# Reading the interface between a minibinder and MutT

The starting design is a helical minibinder of 94 residues that rests against strands and loops of its target, the DNA mismatch repair protein MutT from Lactobacillaceae. All structures and binding outcomes here come from computer prediction, not from measurement.

Target sequence: MKRTTEIELTNMCIIKNGNAVLVMNKTDSEFEKSLTFPGGHVEPAESIQDSVIREVKEETGLTIESPQLKSFVNFDLGQQNKELIFIYEAEYNAKILKTPVRQTYEGKVYWISQEQLKQRQMNQVINAVYSSWLKGESKELYFSVQDS

Starting binder sequence: MSLSLEERREKLYNILRKIAKSAYRHNGRPSFRELYRFAQEKGISVKDARVFRKILQELWKDYKNVTEEEWLRKFDELMEKYPFTYKFSEAALQ

The two are predicted to dock like this:
């Protein structure tokens, strides 16, 4: 039995300003798309925190400072594979929020109130991350692929 | 349930080609969690999603050194080489 597991190492950042949080919604395709938070892969020669700052800048154009690790997702992919998603929080200190932050034919990055976001469609993992964050929890969130 | 093997092959090819093209254009290889979500949405088997992940990993080795046309040509080659099941959920076949 192998004691090693292949890891995809990723991040996600909940960026807030007061009651607003930053979300992304990719434009319609044949697939329906739900809202998500900025994030992506951690590259081999960077810290997880640096990857968060880089991904946020790349995806939103925003510069964030000192994002803080809050929790993580352990997604068991089966066949000795996992994705570990490190969940960060950052405050974006702007007096006036431009929204949408970015809009192209490929998608939209925009500010939404926390109350409105509770009413929007998000996938199971994102819903769990957001719910845990709203409660101020710092914990592992575990999921697994269902290979029936 | 009414689709032949060749029709299932074409359906899978068209879906996966769109994803491969999008990954190239956005410089963003999807994680397997994202592929799993797409597979569930399209009724694609998890086994076929895992095969597709291997194809993307292979394609990504040369990402910076190829045009979109070269990327998609290599994608076509790999789709022929790898063993897909072509199984879809009942809903996806309607």
């Amino acid at each position: 039995m192998k004691r090693t597991t292949e890891i995809e190492l990723t991040n996600m950042c909940i960026i807030k300003n007061g009651n607003a949080v930053l979300v992304m919604n990719k434009t319609d395709s044949e697939f329906e798309k739900s809202l998500t938070f900025p994030g992506g892969h951690v590259e081999p020669a960077e810290s997880i925190q640096d990857s968060v700052i880089r991904e946020v800048k790349e995806e939103t154009g925003l510069t964030i400072e000192s994002p803080q690790l809050k929790s993580f997702v352990n997604f068991d992919l089966g066949q000795q594979n996992k994705e570990l998603i490190f969940i960060y929080e950052a405050e974006y200190n702007a007096k006036i929020l431009k929204t949408p932050v970015r809009q192209t034919y490929e998608g939209k990055v925009y500010w939404i109130s926390q109350e409105q976001l509770k009413q929007r469609q998000m996938n199971q993992v994102i819903n769990a991350v957001y719910s845990s964050w709203l409660k101020g929890e710092s914990k592992e969130l575990y999921f697994s692929v269902q290979d029936s | 349930m009414s689709l032949s093997l060749e029709e299932r092959r074409e359906k899978l090819y068209n879906i996966l080609r769109k994803i491969a093209k999008s990954a190239y254009r956005h410089n963003g290889r999807p994680s397997f969690r994202e592929l799993y979500r797409f597979a569930q949405e399209k009724g694609i088997s998890v086994k076929d999603a895992r095969v597709f992940r291997k194809i993307l990993q292979e394609l990504w080795k040369d990402y910076k050194n190829v045009t979109e046309e070269e990327w998609l040509r290599k994608f076509d080659e790999l789709m022929e080489k790898y063993p897909f099941t072509y199984k879809f959920s009942e809903a996806a076949l309607q």

The binder's second helix supplies much of the interface. Its F32 lies against target L77, R33 forms a salt bridge with target E83, Y36 covers target F75 and V145, and F38 meets target F31. From the third helix, R50 and R53 pair with target D147 and E8, respectively.

Each design is made from the template, meaning the best binder so far, and compared with it. Residues belong to the binder unless marked as the target's.

## F32->L

Does F32->L reduce predicted binding to the target? No, it increases it greatly.

Phenylalanine at this spot in the second helix touches only target L77. Leucine nestles among target F75, L77, N81, K82 and E83, with backbone hydrogen bonds to target E8 and E83. Next door, R33 trades its salt bridge with target E83 for a backbone hydrogen bond. The smaller side chain probably lets the helix settle closer to the strands. This design becomes the template.

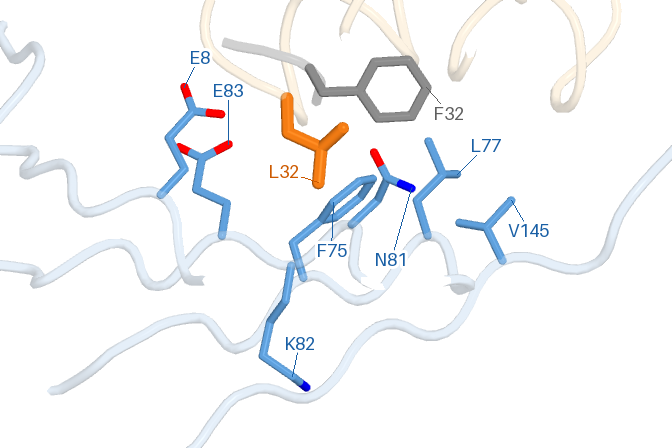
F32->L, with the old side chain in gray, the new one in orange, and target residues including F75, L77 and E83 in blue. In every panel, a dashed line is a polar contact in that particular model; the text follows the consensus of the predictions, so the two can differ.

## G28->F

May I ask whether G28->F is bad news for binding? No, the prediction is good news.

Glycine in this loop has no stable partner, whereas phenylalanine lies against target F31, and neighboring R29 now reaches target H41. Covering an aromatic ring with a hydrophobic side chain plausibly explains the gain. The replacement is carried forward.

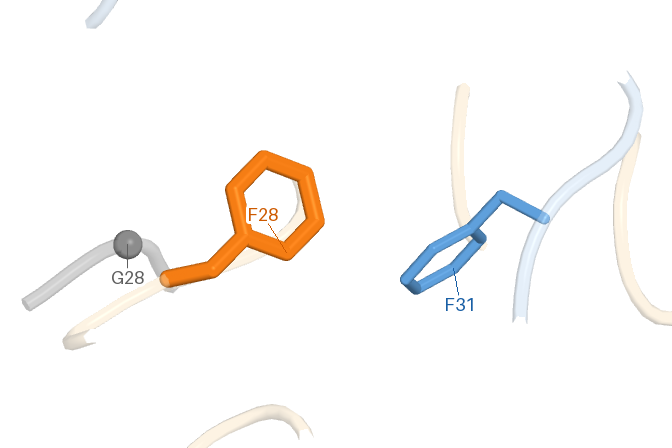
G28->F beside target F31.

## N27->G, R37->K and K47->S

How would you classify the effect of N27->G, R37->K and K47->S on affinity: enhancing, neutral or detrimental? Neutral, as modelled.

Position 27 has no lasting contact either way. K37 stays against target N123 but lacks arginine's salt bridge to target E32, and S47 lets go of target D147. Those contacts appear dispensable, and the template stays.

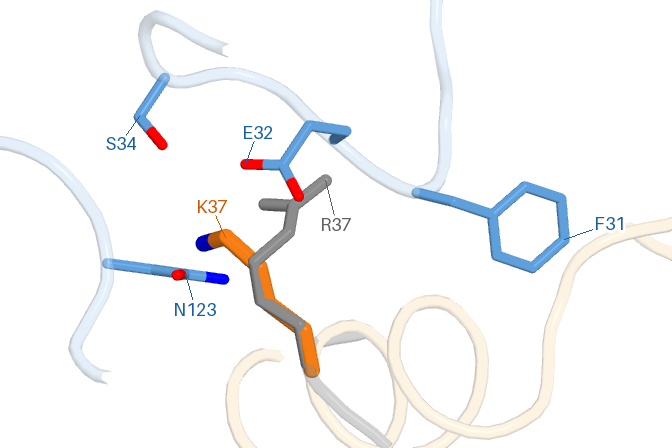
R37->K with target F31, E32 and N123.

## E34->Q

Does the E34->Q design bind less well than the template? No, it is predicted to bind about as well.

In the second helix, glutamate only grazes target K26. Glutamine meets target F31 and hydrogen-bonds to target E32, but R33 and R37 lose some packing. The changes may cancel, and the replacement is not kept.

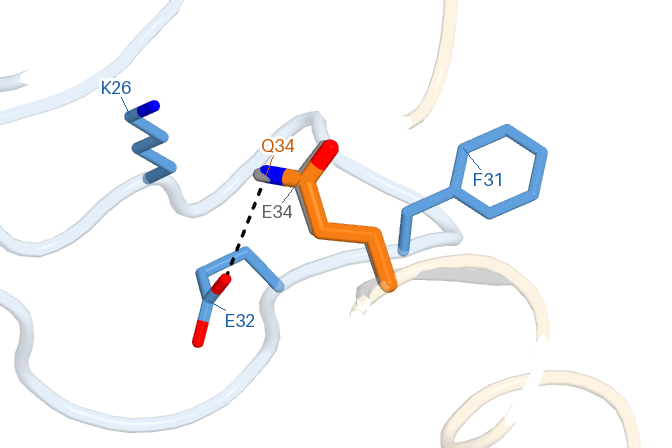
E34->Q with target K26, F31 and E32.

## I19->Y, V46->K, R50->Y and R53->T

How does a design with I19->Y, V46->K, R50->Y and R53->T compare with the template? Its computed affinity falls short.

Y19, in the first helix, keeps target F31 but loses target E30. In the third helix, K46 takes over R50's bonds to target D147 and the target L77 backbone. However, Y50 touches only target N81, and T53 gives up target E8 and N81. Losing the long, charged arginines may be the cost, though no replacement is isolated. The template stands.

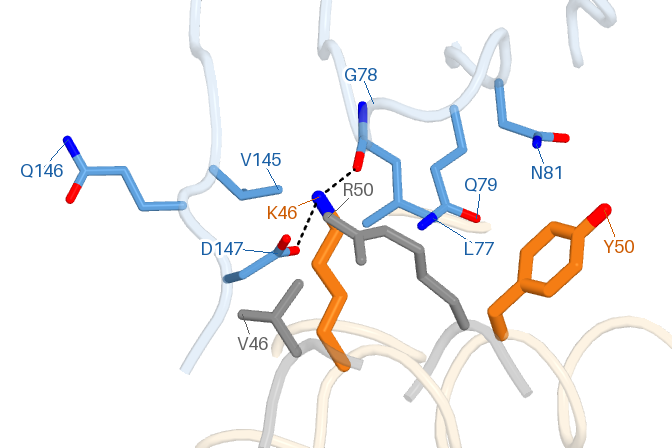
R50->Y and V46->K near target L77, N81 and D147.

## S31->A, L32->F, R37->S and R53->Y

Do S31->A, L32->F, R37->S and R53->Y bring a gain in affinity? No, predicted affinity drops sharply.

A31 lacks the hydroxyl that bonds to target E83, S37 loses target E32 and N123, and Y53 offers target E8 a hydrogen bond instead of a salt bridge. Of leucine's packing partners, F32 keeps only target L77. The earlier comparison at position 32 suggests this reversal accounts for much of the loss. None is kept.

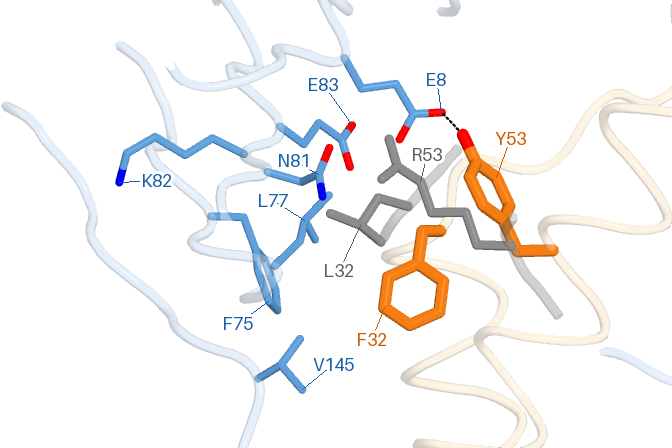
L32->F and R53->Y with target E8, L77 and E83.

## P30->R, E41->R and R50->K

Do P30->R, E41->R and R50->K reduce binding? Yes, the predicted reduction is large.

In the template, loop residue P30 rests on target F31, E41 has no regular partner, and R50 grips the target L77 backbone and target D147. This design cannot be placed reliably on the target, so there are no new contacts to explain the result. The template is unchanged.

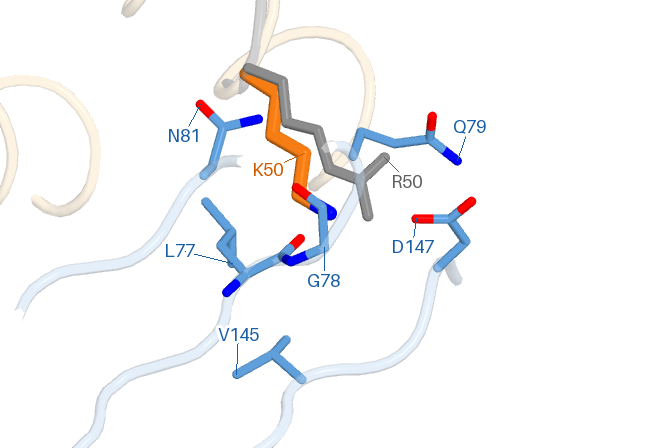
R50->K, laid onto the earlier design's pose, near target L77, Q79 and D147.

## S22->K, R33->E and F38->R

Would you say S22->K, R33->E and F38->R are bad news for binding? Yes, very bad news in the prediction.

K22 gains a salt bridge to target D28, and E33 keeps arginine's contacts while bonding to target N123. R38 leaves target F31 for the backbone of target K26, and P30 loses target F31 too. Uncovering that ring, or placing an acid near target E83, could be responsible. The design is set aside.

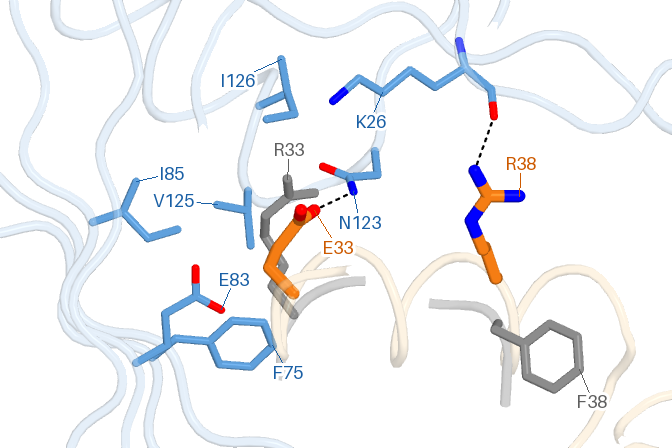
R33->E and F38->R with target K26, F75, E83 and N123.

## R33->S

Is R33->S enhancing, neutral or detrimental? Its computed effect on affinity is neutral.

Serine loses target V125 but keeps target F75 and the backbone hydrogen bond to target E83, adding a bond from its hydroxyl to that same glutamate. A long, positive side chain seems unnecessary here. The template retains R33.

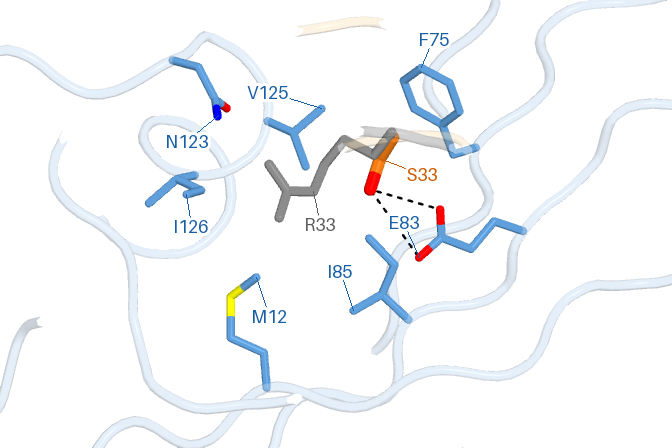
R33->S near target F75, E83 and V125.

## K47->S

Does the K47->S design bind less well than the template? No, it is expected to bind about equally well.

Lysine in the third helix leans on target D147, while serine only brushes it. As before, this contact seems to matter little, and the template stays.

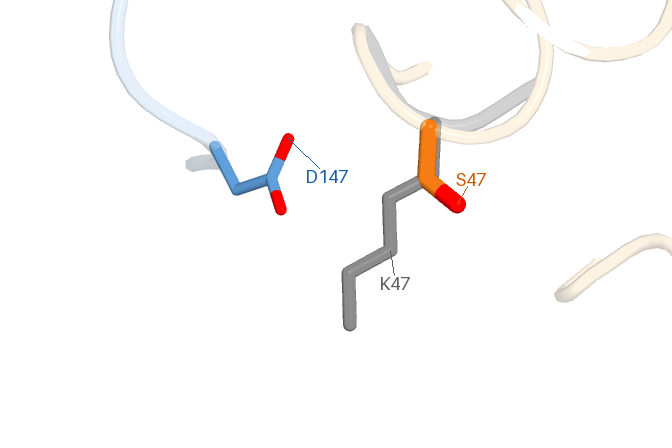
K47->S beside target D147.

## F28->I

How does the F28->I design compare with the template? It matches it closely in predicted affinity.

Both side chains lie against target F31, which suggests that this loop position benefits from hydrophobic bulk without requiring a ring. F28 remains.

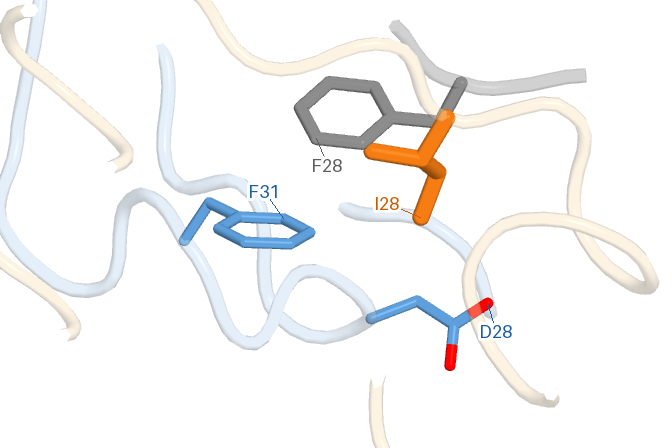
F28->I with target D28 and F31.

## L32->T, L35->V and R37->F

Do L32->T, L35->V and R37->F bring a gain in affinity? Yes, modelled affinity improves.

All lie in the second helix. T32 preserves the backbone hydrogen bonds and adds a side-chain bond to target E8, though it packs less widely. V35 just skims target F31. F37 gives up the salt bridge to target E32 and spreads across target N123, Q124 and V125. That broader cover may help, but the credit cannot be separated. All three enter the template.

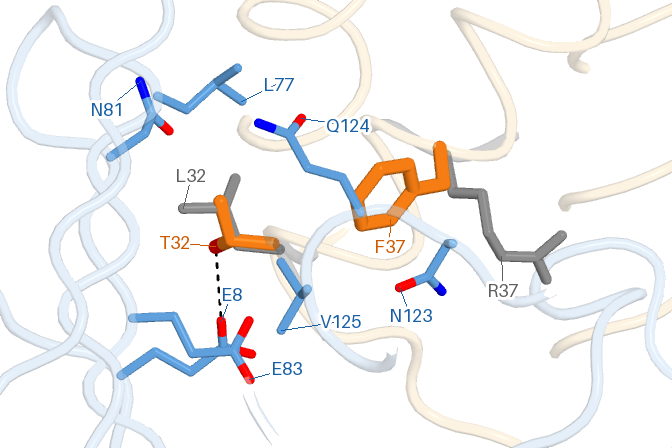
L32->T and R37->F with target E8, L77, N123, Q124 and V125.

## I19->G, T32->L, R33->S and R53->K

Do I19->G, T32->L, R33->S and R53->K reduce binding? No, predicted binding increases.

G19 nearly withdraws from target E30 and F31, while K18 and S22 now engage target E30, perhaps because there is more room. L32 regains its packing against target K82 and E83, S33 hydrogen-bonds to target E83 in place of a salt bridge, and K53 restores the charge pair with target E8 that the template had lost. Any of these may contribute, and this design becomes the template.

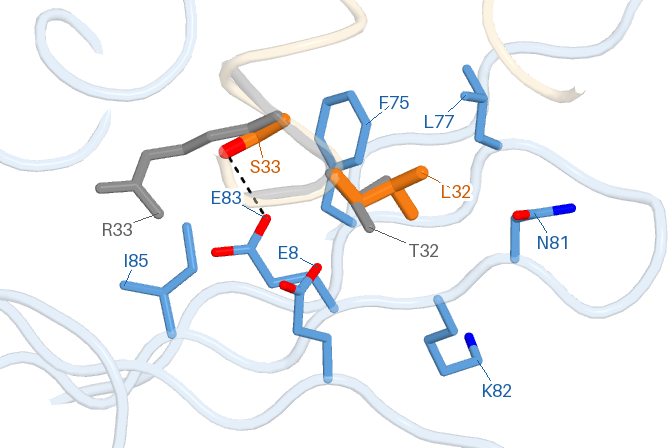
T32->L and R33->S among target F75, L77, K82 and E83.

## P30->E, S31->A, E41->D and R50->E

May I ask whether P30->E, S31->A, E41->D and R50->E are bad news? Yes, predicted binding is far worse.

The binder sits differently. E30 loses target F31, A31 loses the hydrogen bond to target E83, D41 loses a salt bridge to target K33, and E50 leaves the stretch from target L77 to N81. Added negative charge plausibly suits this acid-rich site poorly. Nothing is carried forward.

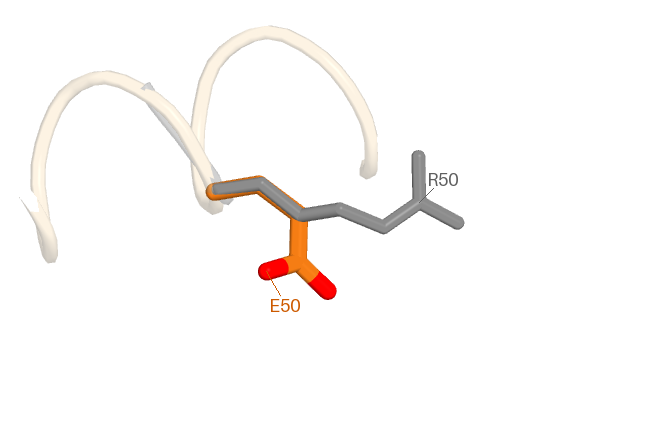
R50->E, with the old binder laid onto the new pose and no target residue close enough to draw.

## L32->R, K47->R and R50->N

How would you classify L32->R, K47->R and R50->N: enhancing, neutral or detrimental? Detrimental to computed affinity.

R32 gains a salt bridge to target E6 but stops packing against target F75 and E83. R47 reaches target Q79, and N50 exchanges much of arginine's packing for hydrogen bonds to target G78 and Q79. The new polar bonds may not repay the lost packing and the cost of shedding water. The template holds.

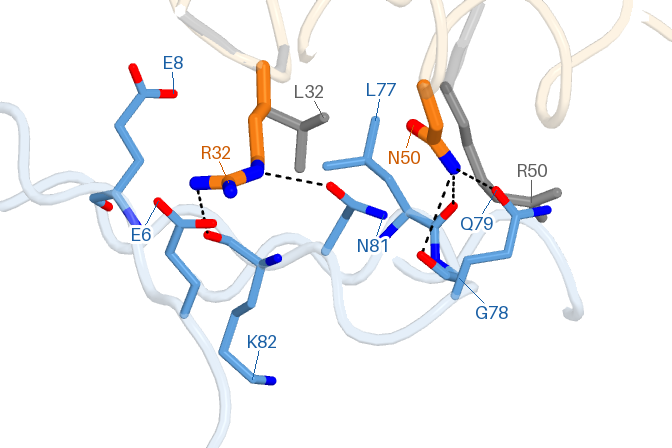
L32->R and R50->N with target E6, L77, G78, Q79 and N81.

## The best design

The best design overall carries I19->G, G28->F, F32->L, R33->S, L35->V, R37->F and R53->K. It is predicted to bind far better than the start, with a confidently modelled interface.

Its sequence: MSLSLEERREKLYNILRKGAKSAYRHNFRPSLSEVYFFAQEKGISVKDARVFKKILQELWKDYKNVTEEEWLRKFDELMEKYPFTYKFSEAALQ

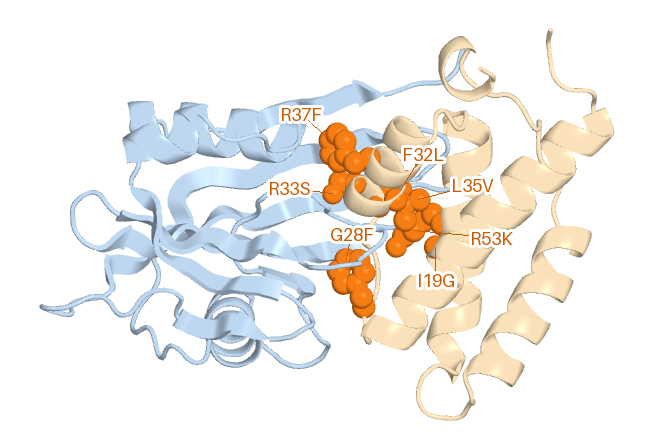
The whole final complex, with the target in pale blue, the binder in pale orange, and side chains that differ from the start as orange spheres.

## What this target wants

The predictions most clearly favor leucine over phenylalanine at binder position 32, beside target F75 and L77, with backbone hydrogen bonds to target E8 and E83. Compact threonine also appears compatible. Serine at 31 and serine or arginine at 33 supply further bonds to target E83.

They also favor hydrophobic cover for target F31, from phenylalanine or isoleucine at 28 together with P30 and F38. Phenylalanine at 37, arginine at 50 and a positive residue at 53 complete the interface, although their support, like that for positions 30, 31 and 38, comes only from grouped replacements. Positions 34 and 47 tolerate the single changes tried.

With the same caution about groups, the predictions argue against replacing R50, putting arginine at 32, placing charged residues at 30 or 38, and adding an acid beside target E83.